# Substitutions in a minibinder against ParE

The starting design is a helical minibinder of 68 residues, and the prediction finds no settled way for it to sit on its target, the plasmid stabilization system protein ParE from Verrucomicrobiae. All structures and outcomes here are computed, and none has been tested by experiment.

Target sequence: MPAKIYPAARERILEVWDYTEKKWGEQQADAYVRELVSEIETVSAQRHRWRPVLDEALKGVYFFRHRHHYVFFRELTKRRLGVISVLHEKMDLPARLREDAGRE

Starting design: MSEEEEEAILFKINMLLTEIIDLLKNPPDEEKASEEEIKEYFEDLISAIETAIEYIKIFIEKLIESNQ

Predicted starting complex, target first:
Amino acid sequence: MPAKIYPAARERILEVWDYTEKKWGEQQADAYVRELVSEIETVSAQRHRWRPVLDEALKGVYFFRHRHHYVFFRELTKRRLGVISVLHEKMDLPARLREDAGRE
Amino acid sequence: MSEEEEEAILFKINMLLTEIIDLLKNPPDEEKASEEEIKEYFEDLISAIETAIEYIKIFIEKLIESNQ
Repeated sequence: MPAKIYPAARERILEVWDYTEKKWGEQQADAYVRELVSEIETVSAQRHRWRPVLDEALKGVYFFRHRHHYVFFRELTKRRLGVISVLHEKMDLPARLREDAGRE
Repeated sequence: MSEEEEEAILFKINMLLTEIIDLLKNPPDEEKASEEEIKEYFEDLISAIETAIEYIKIFIEKLIESNQ
């Protein structure tokens, strides 16, 4: 099942595209975002890679790391993932994740 | 160091430690995995460990600064 990309995560992915495009150009930005989306679909079938966020306010949220980004998601019904956020490792992860999770 | 800074650094450390533990618990099948898959596994593991050490050092440095 294709993953559901929630509004906040969609905005974060666009930010990743914009940053990558400014640094390395459109072709690299397209390739990186396609790679990221492909990895999300791969991880949906690889439950052993689902690592829980250990925070009471974020119960039921999982993550995996792709290069220098963290992808945060929930398990949805019908074997779908709901992607909540995509954050660069240097960001304030708990603050940004809580903000993005409030926009589900 | 503020409580927010501490929380953010510890959050990253916790995520890296979770990744390290998961990698250690799920090594490649030596009989089925290619040499390249085994190499990638160790590179990922070492990278996660090195990154965790980096953030632990940052945490310790900030803690020392807060006590001066």

Each candidate is made from the best design so far, the parent, and compared with it. Substitutions are always in the binder.

1. Met15→Leu + Ala33→Ser greatly improves predicted binding. The binder now has a defined position, with Leu15 of its first helix nestled among the target's Val53, Phe63, Tyr70 and Phe72. Ser33, in a loop, makes no lasting contact. A branched leucine plausibly fits this hydrophobic patch better than a flexible methionine, although the substitutions are not tested separately. Both are carried forward.

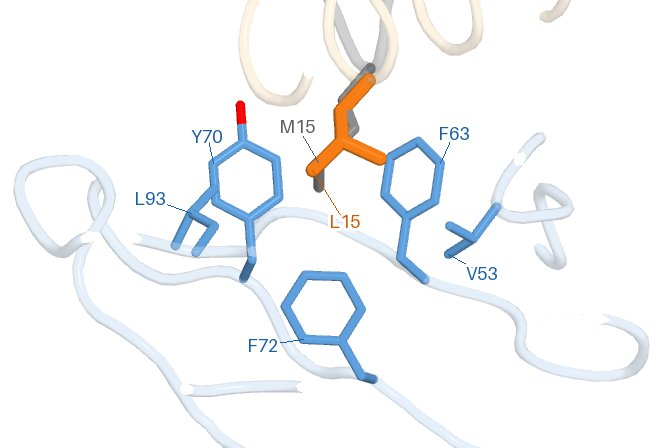
Met15→Leu, with the old side chain in gray, the new in orange, and target residues Val53, Phe63, Tyr70, Phe72 and Leu93 in blue. Throughout, dashed lines are the polar contacts of just the one model drawn; the text goes by what most predictions agree on, which may be fewer bonds.

2. The candidate containing Leu15→Phe + Tyr55→Leu is predicted to bind far more loosely. It can no longer be placed reliably, so the parent stays. Phenylalanine may be too large for the patch that holds Leu15, but removing Tyr55, which grazes the target's Glu89 and Lys90 from the second helix, could also contribute.

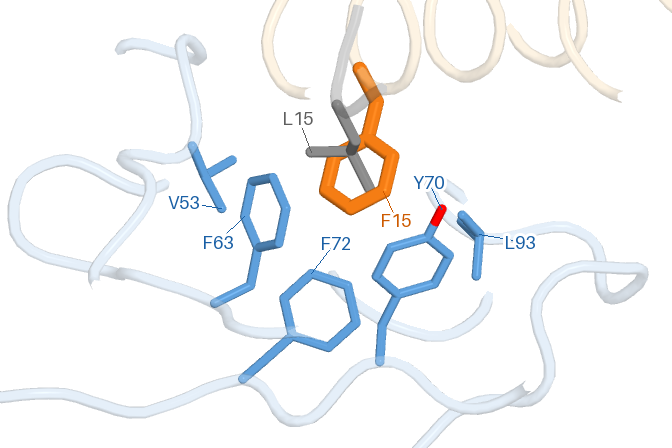
Leu15→Phe among target residues Val53, Phe63, Tyr70 and Phe72.

3. With Leu16→Gly, the binder is expected to hold the target less tightly. Leu16 only brushes the target's Arg65 and Tyr70, and glycine keeps no steady contact. The neighboring Leu15 also loses target Val53, although binder Lys12 gains a hydrogen bond to the backbone of target Lys90. Glycine probably loosens the first helix, and Leu16 is retained.

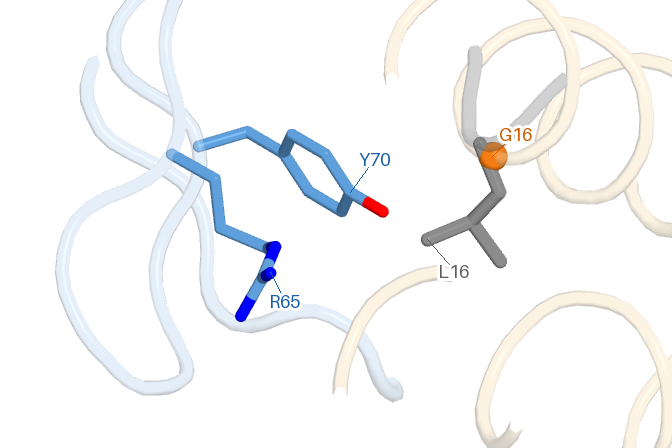
Leu16→Gly beside target residues Arg65 and Tyr70.

4. Asp22→Ser + Thr51→Leu makes a stronger predicted binder. On the first helix, Asp22 forms a salt bridge with target Arg51. Serine trades it for hydrogen bonds to that arginine and the backbone of target His48, while binder Asn26 settles against the histidine. On the second helix, Leu51 keeps threonine's light contact with target Glu89 and just reaches target Arg65. A small hydroxyl side chain may allow a closer fit at 22, but either substitution could be responsible. This becomes the parent.

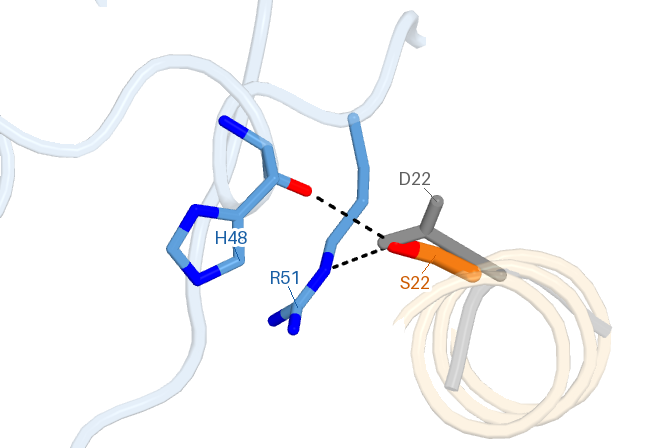
Asp22→Ser with target residues His48 and Arg51.

5. For Asn14→Arg + Ser22→Gln, the prediction is that binding worsens. Asn14 scarcely meets target Leu54, whereas arginine hydrogen-bonds to the target backbone at Val53 and Leu54 and forms a salt bridge with Asp55. Gln22 keeps the bond to the target's His48 backbone but loses the one to Arg51, and binder Asn26 comes off His48. These losses may outweigh arginine's gains, or arginine may itself fit poorly. Neither is kept.

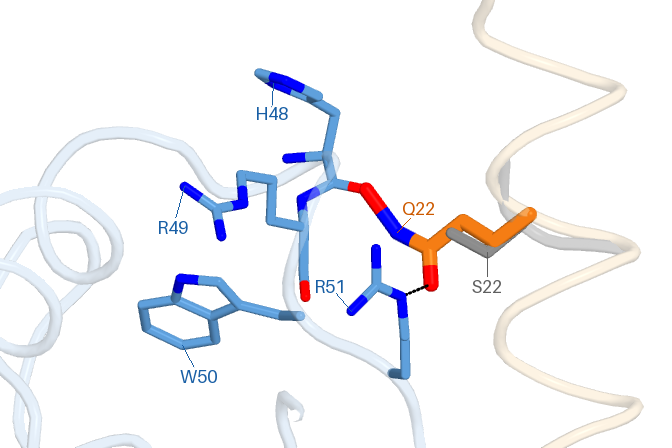
Ser22→Gln alongside target residues His48, Arg49, Trp50 and Arg51.

6. The sequence carrying Thr18→Phe + Ala48→Asp binds far more loosely in the prediction. It has no dependable placement and is dropped. In the parent, Thr18 on the first helix rests against target Phe63, and Ala48 on the second lies at the edge of target Arg65. A phenyl ring may overcrowd position 18, and an aspartate near the arginine evidently does not rescue the pair.

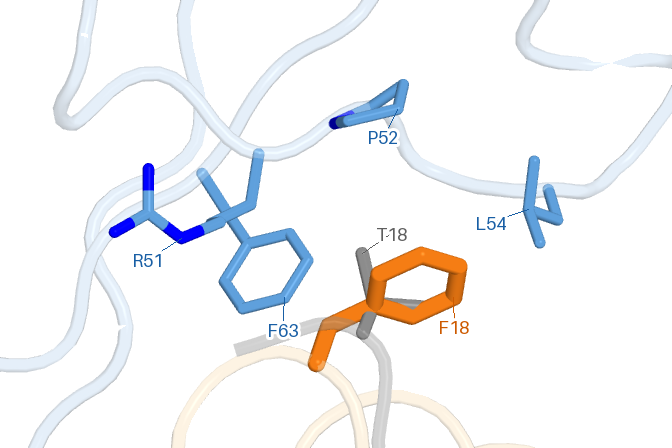
Thr18→Phe near target residues Arg51, Pro52, Leu54 and Phe63.

7. With Asn14→Tyr, the modelled binder holds the target much less tightly. Tyrosine replaces a glancing contact with hydrogen bonds to the target backbone at Pro52 and Leu54. However, binder Ala8 loses target Pro94, and binder Phe11 loses target Leu58. The bulky ring seems to make its bonds at the expense of packing earlier in the helix, and the parent stands.

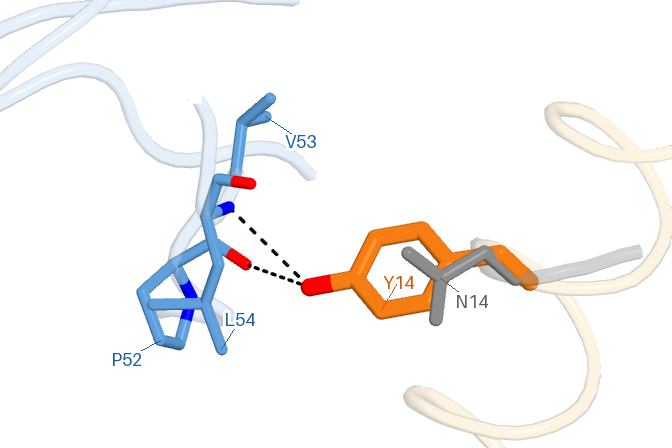
Asn14→Tyr next to target residues Pro52, Val53 and Leu54.

8. Phe11→Leu + Glu19→Asp leaves a far weaker predicted binder. No well-defined complex forms, and the pair is discarded. In the parent's first helix, Phe11 lies among the target's Val53, Leu58, Leu93 and Pro94, while Glu19 forms salt bridges with target Arg51 and Arg65. Both substitutions preserve general character but shorten the side chain, suggesting that reach matters at one or both sites.

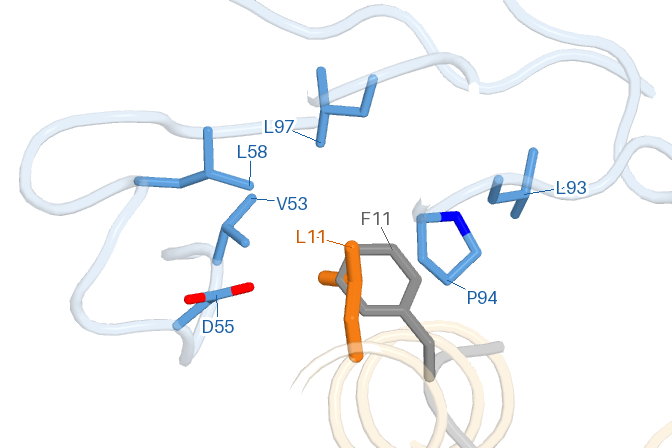
Phe11→Leu among target residues Val53, Leu58, Leu93 and Pro94.

9. Phe11→Asp + Ala48→Ser worsens computed binding sharply. The binder again lacks a clear position, and the parent is unchanged. Putting a carboxylate into the hydrophobic pocket that holds Phe11 is the likelier cause, since Ala48 has only marginal contact with target Arg65.

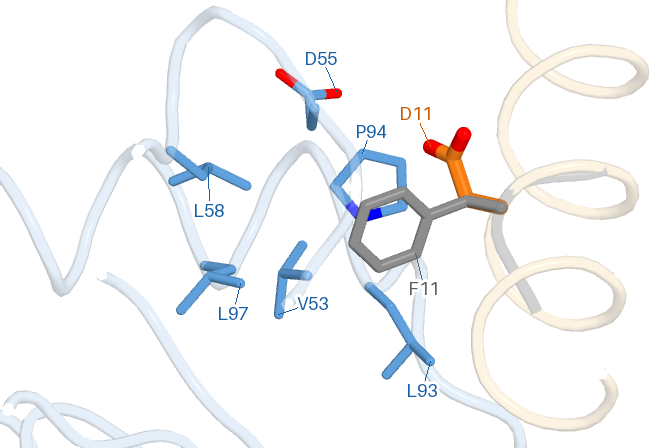
Phe11→Asp, laid onto the parent's pose, with target residues Val53, Asp55, Leu58, Leu93 and Pro94.

10. The candidate containing Ala8→Ser is predicted to bind more tightly. Serine, early in the first helix, leans on target Pro94 as alanine does, and binder Lys12 gains a hydrogen bond to the backbone of target Lys90. Serine may subtly adjust how the helix meets this target loop, though its own contacts do not explain the gain. Ser8 joins the parent.

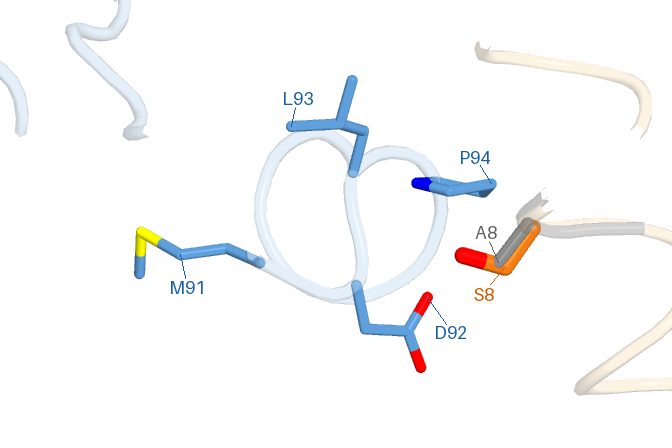
Ala8→Ser beside target residues Met91, Asp92, Leu93 and Pro94.

11. With Asn14→Ser + Ala52→Leu, the binder is expected to bind more tightly. Ser14 skims target Leu54 just as asparagine does, and position 52 on the second helix has no steady target contact before or after. The contacts offer no explanation for the improvement. Both substitutions go forward.

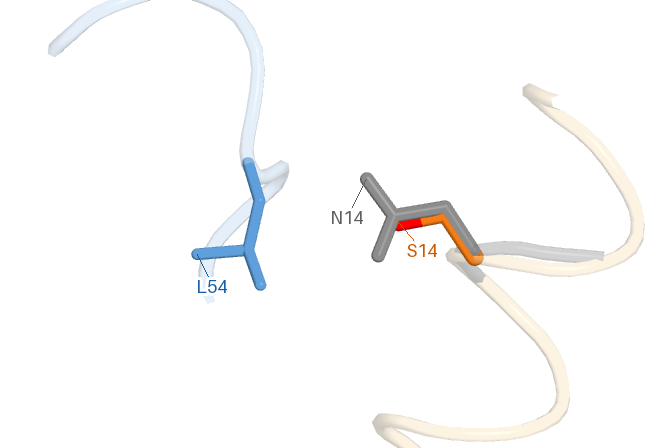
Asn14→Ser next to target residue Leu54.

12. Lys12→Ile gives a weaker predicted binder. Lysine hydrogen-bonds to the target backbone at Glu89, Lys90 and Met91 while lying against Leu93, and isoleucine preserves only the nonpolar contact. Binder Ser8 also loses target Pro94, and binder Tyr55 loses its bond to the Glu89 backbone. The lysine's amino group appears to fasten this target loop to the binder, and Lys12 stays.

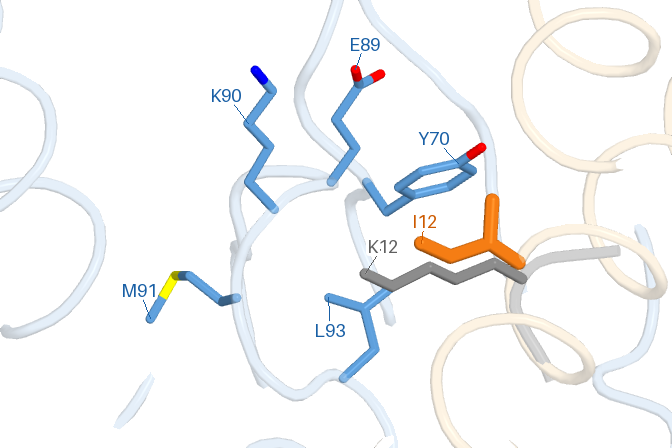
Lys12→Ile with target residues Glu89, Lys90, Met91 and Leu93.

13. For Ala48→Glu + Leu51→Tyr, predicted binding falls steeply. The complex becomes uncertain, and neither substitution is kept. Both positions face target Arg65 in the parent, where Leu51 now lies firmly against it. Glutamate might in principle pair with the arginine, but enlarging both side chains may crowd this face of the second helix.

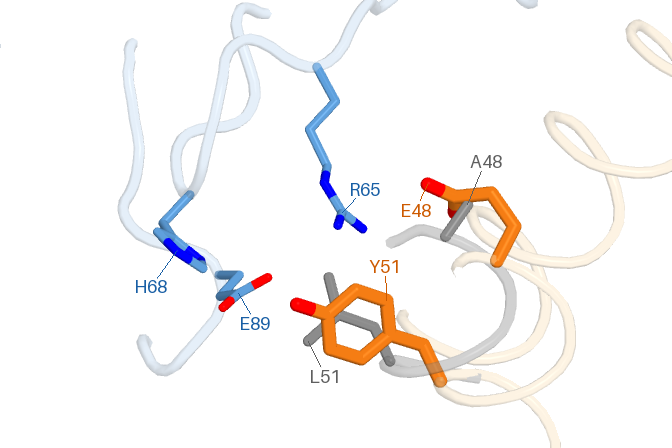
Ala48→Glu + Leu51→Tyr near target residues Arg65, His68 and Glu89.

14. The sequence with Phe11→Asn is computed to bind far more loosely. It finds no reliable seat and is set aside. The parent's Phe11 contacts the target's Val53, Leu58, Phe72, Leu93 and Pro94, a pocket that a small polar amide presumably cannot fill. Because this substitution comes alone, it ties the loss directly to position 11.

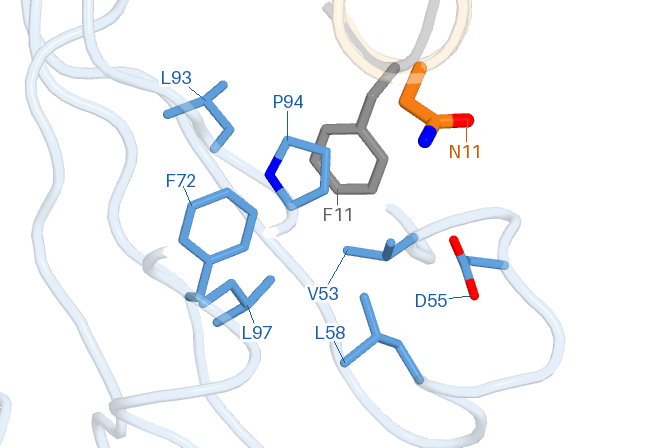
Phe11→Asn, laid onto the parent's pose, with target residues Val53, Leu58, Phe72, Leu93 and Pro94.

15. With Ser8→Pro + Thr18→Val, the modelled binder holds less tightly. Both keep the old contacts, with Pro8 adding target Asp92 and Val18 adding target Leu54, but binder Phe11 loses target Phe72. Proline lacks a backbone amide hydrogen and may distort the helix enough to shift Phe11, though valine could share the blame. The parent stays.

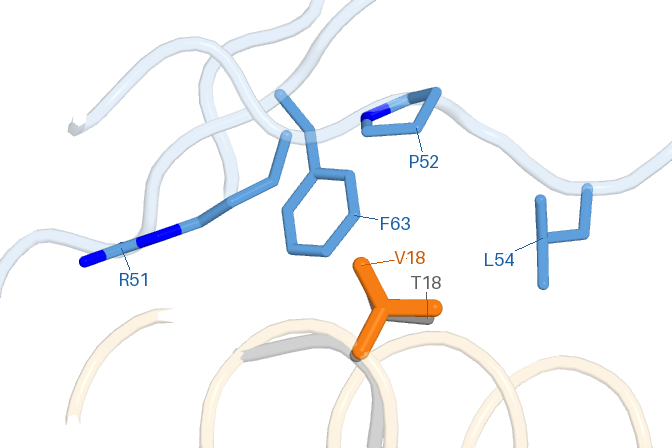
Thr18→Val among target residues Arg51, Pro52, Leu54 and Phe63.

16. Ser8→Lys + Leu51→Tyr leaves a much weaker predicted binder. Tyr51 stays against target Arg65 and adds a hydrogen bond to target His68, while Lys8 contacts target Asp92 in place of Pro94. Binder Phe11 loses target Phe72, and binder Lys12 loses its bonds to the target backbone at Lys90 and Met91. Either larger side chain may displace these anchors, and both are dropped.

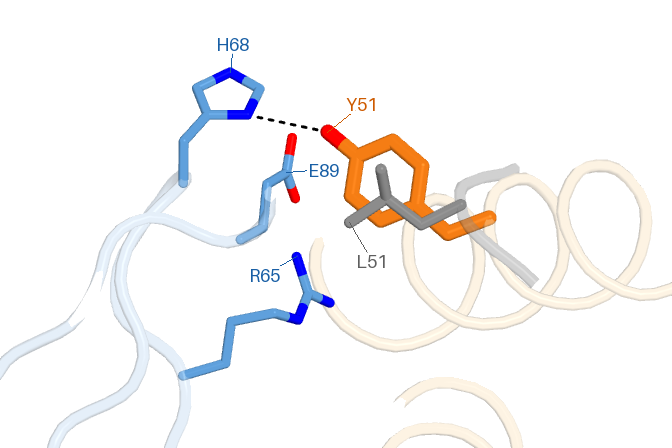
Leu51→Tyr beside target residues Arg65, His68 and Glu89.

17. Glu7→Arg + Tyr55→Trp worsens predicted binding. Glu7, early in the first helix, sits near the like charge of target Asp55, but it also forms a salt bridge with target Arg98 and rests on Pro94. Arginine loses the bridge and only grazes that proline, which binder Ser8 also leaves. Trp55 still hydrogen-bonds to target Glu89 and gains contact with Lys90, but loses tyrosine's bond to the Glu89 backbone. Losses at either site could account for the result, and the parent is retained.

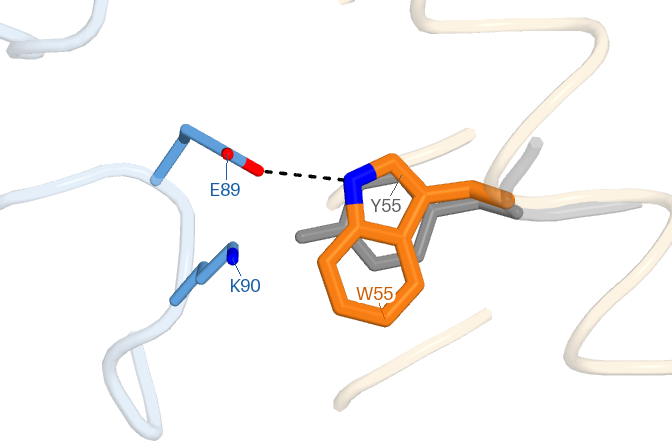
Tyr55→Trp with target residues Glu89 and Lys90.

The best design is candidate 11, which carries Ala8→Ser + Asn14→Ser + Met15→Leu + Asp22→Ser + Ala33→Ser + Thr51→Leu + Ala52→Leu. It has a confidently modelled interface and is predicted to bind far better than the start.

Final design: MSEEEEESILFKISLLLTEIISLLKNPPDEEKSSEEEIKEYFEDLISAIELLIEYIKIFIEKLIESNQ

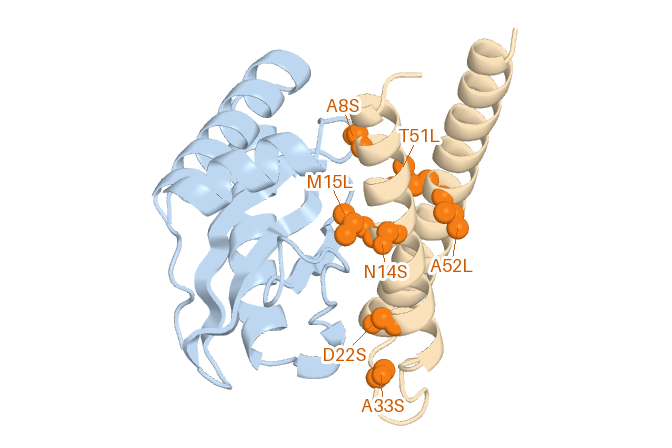
The final complex, with the target in pale blue, the binder in pale orange and side chains that differ from the start as orange spheres.

For this target, the predictions favor a first helix with a closely fitted hydrophobic center: Phe11 between the target's Val53, Leu58, Phe72, Leu93 and Pro94, and Leu15 against its Val53, Phe63, Tyr70 and Phe72. Around that center they favor polar side chains of suitable reach, with Glu7 paired to target Arg98, Lys12 bonded to the target backbone from Glu89 to Met91, Glu19 paired to target Arg65, and Ser22 meeting target His48 and Arg51. The second helix contributes Asp44, Ser47 and Leu51 around target Arg65, and Tyr55 at target Glu89.

The predictions also favor small residues at binder positions 8, 14, 18 and 48, although much of that evidence comes from paired substitutions. They argue against a polar residue at 11, isoleucine at 12 and glycine at 16, and less certainly against proline at 8 and aromatic rings at 15 or 51. Larger side chains that add contacts at the rim are disfavored when Phe11 or Lys12 loses contacts in exchange.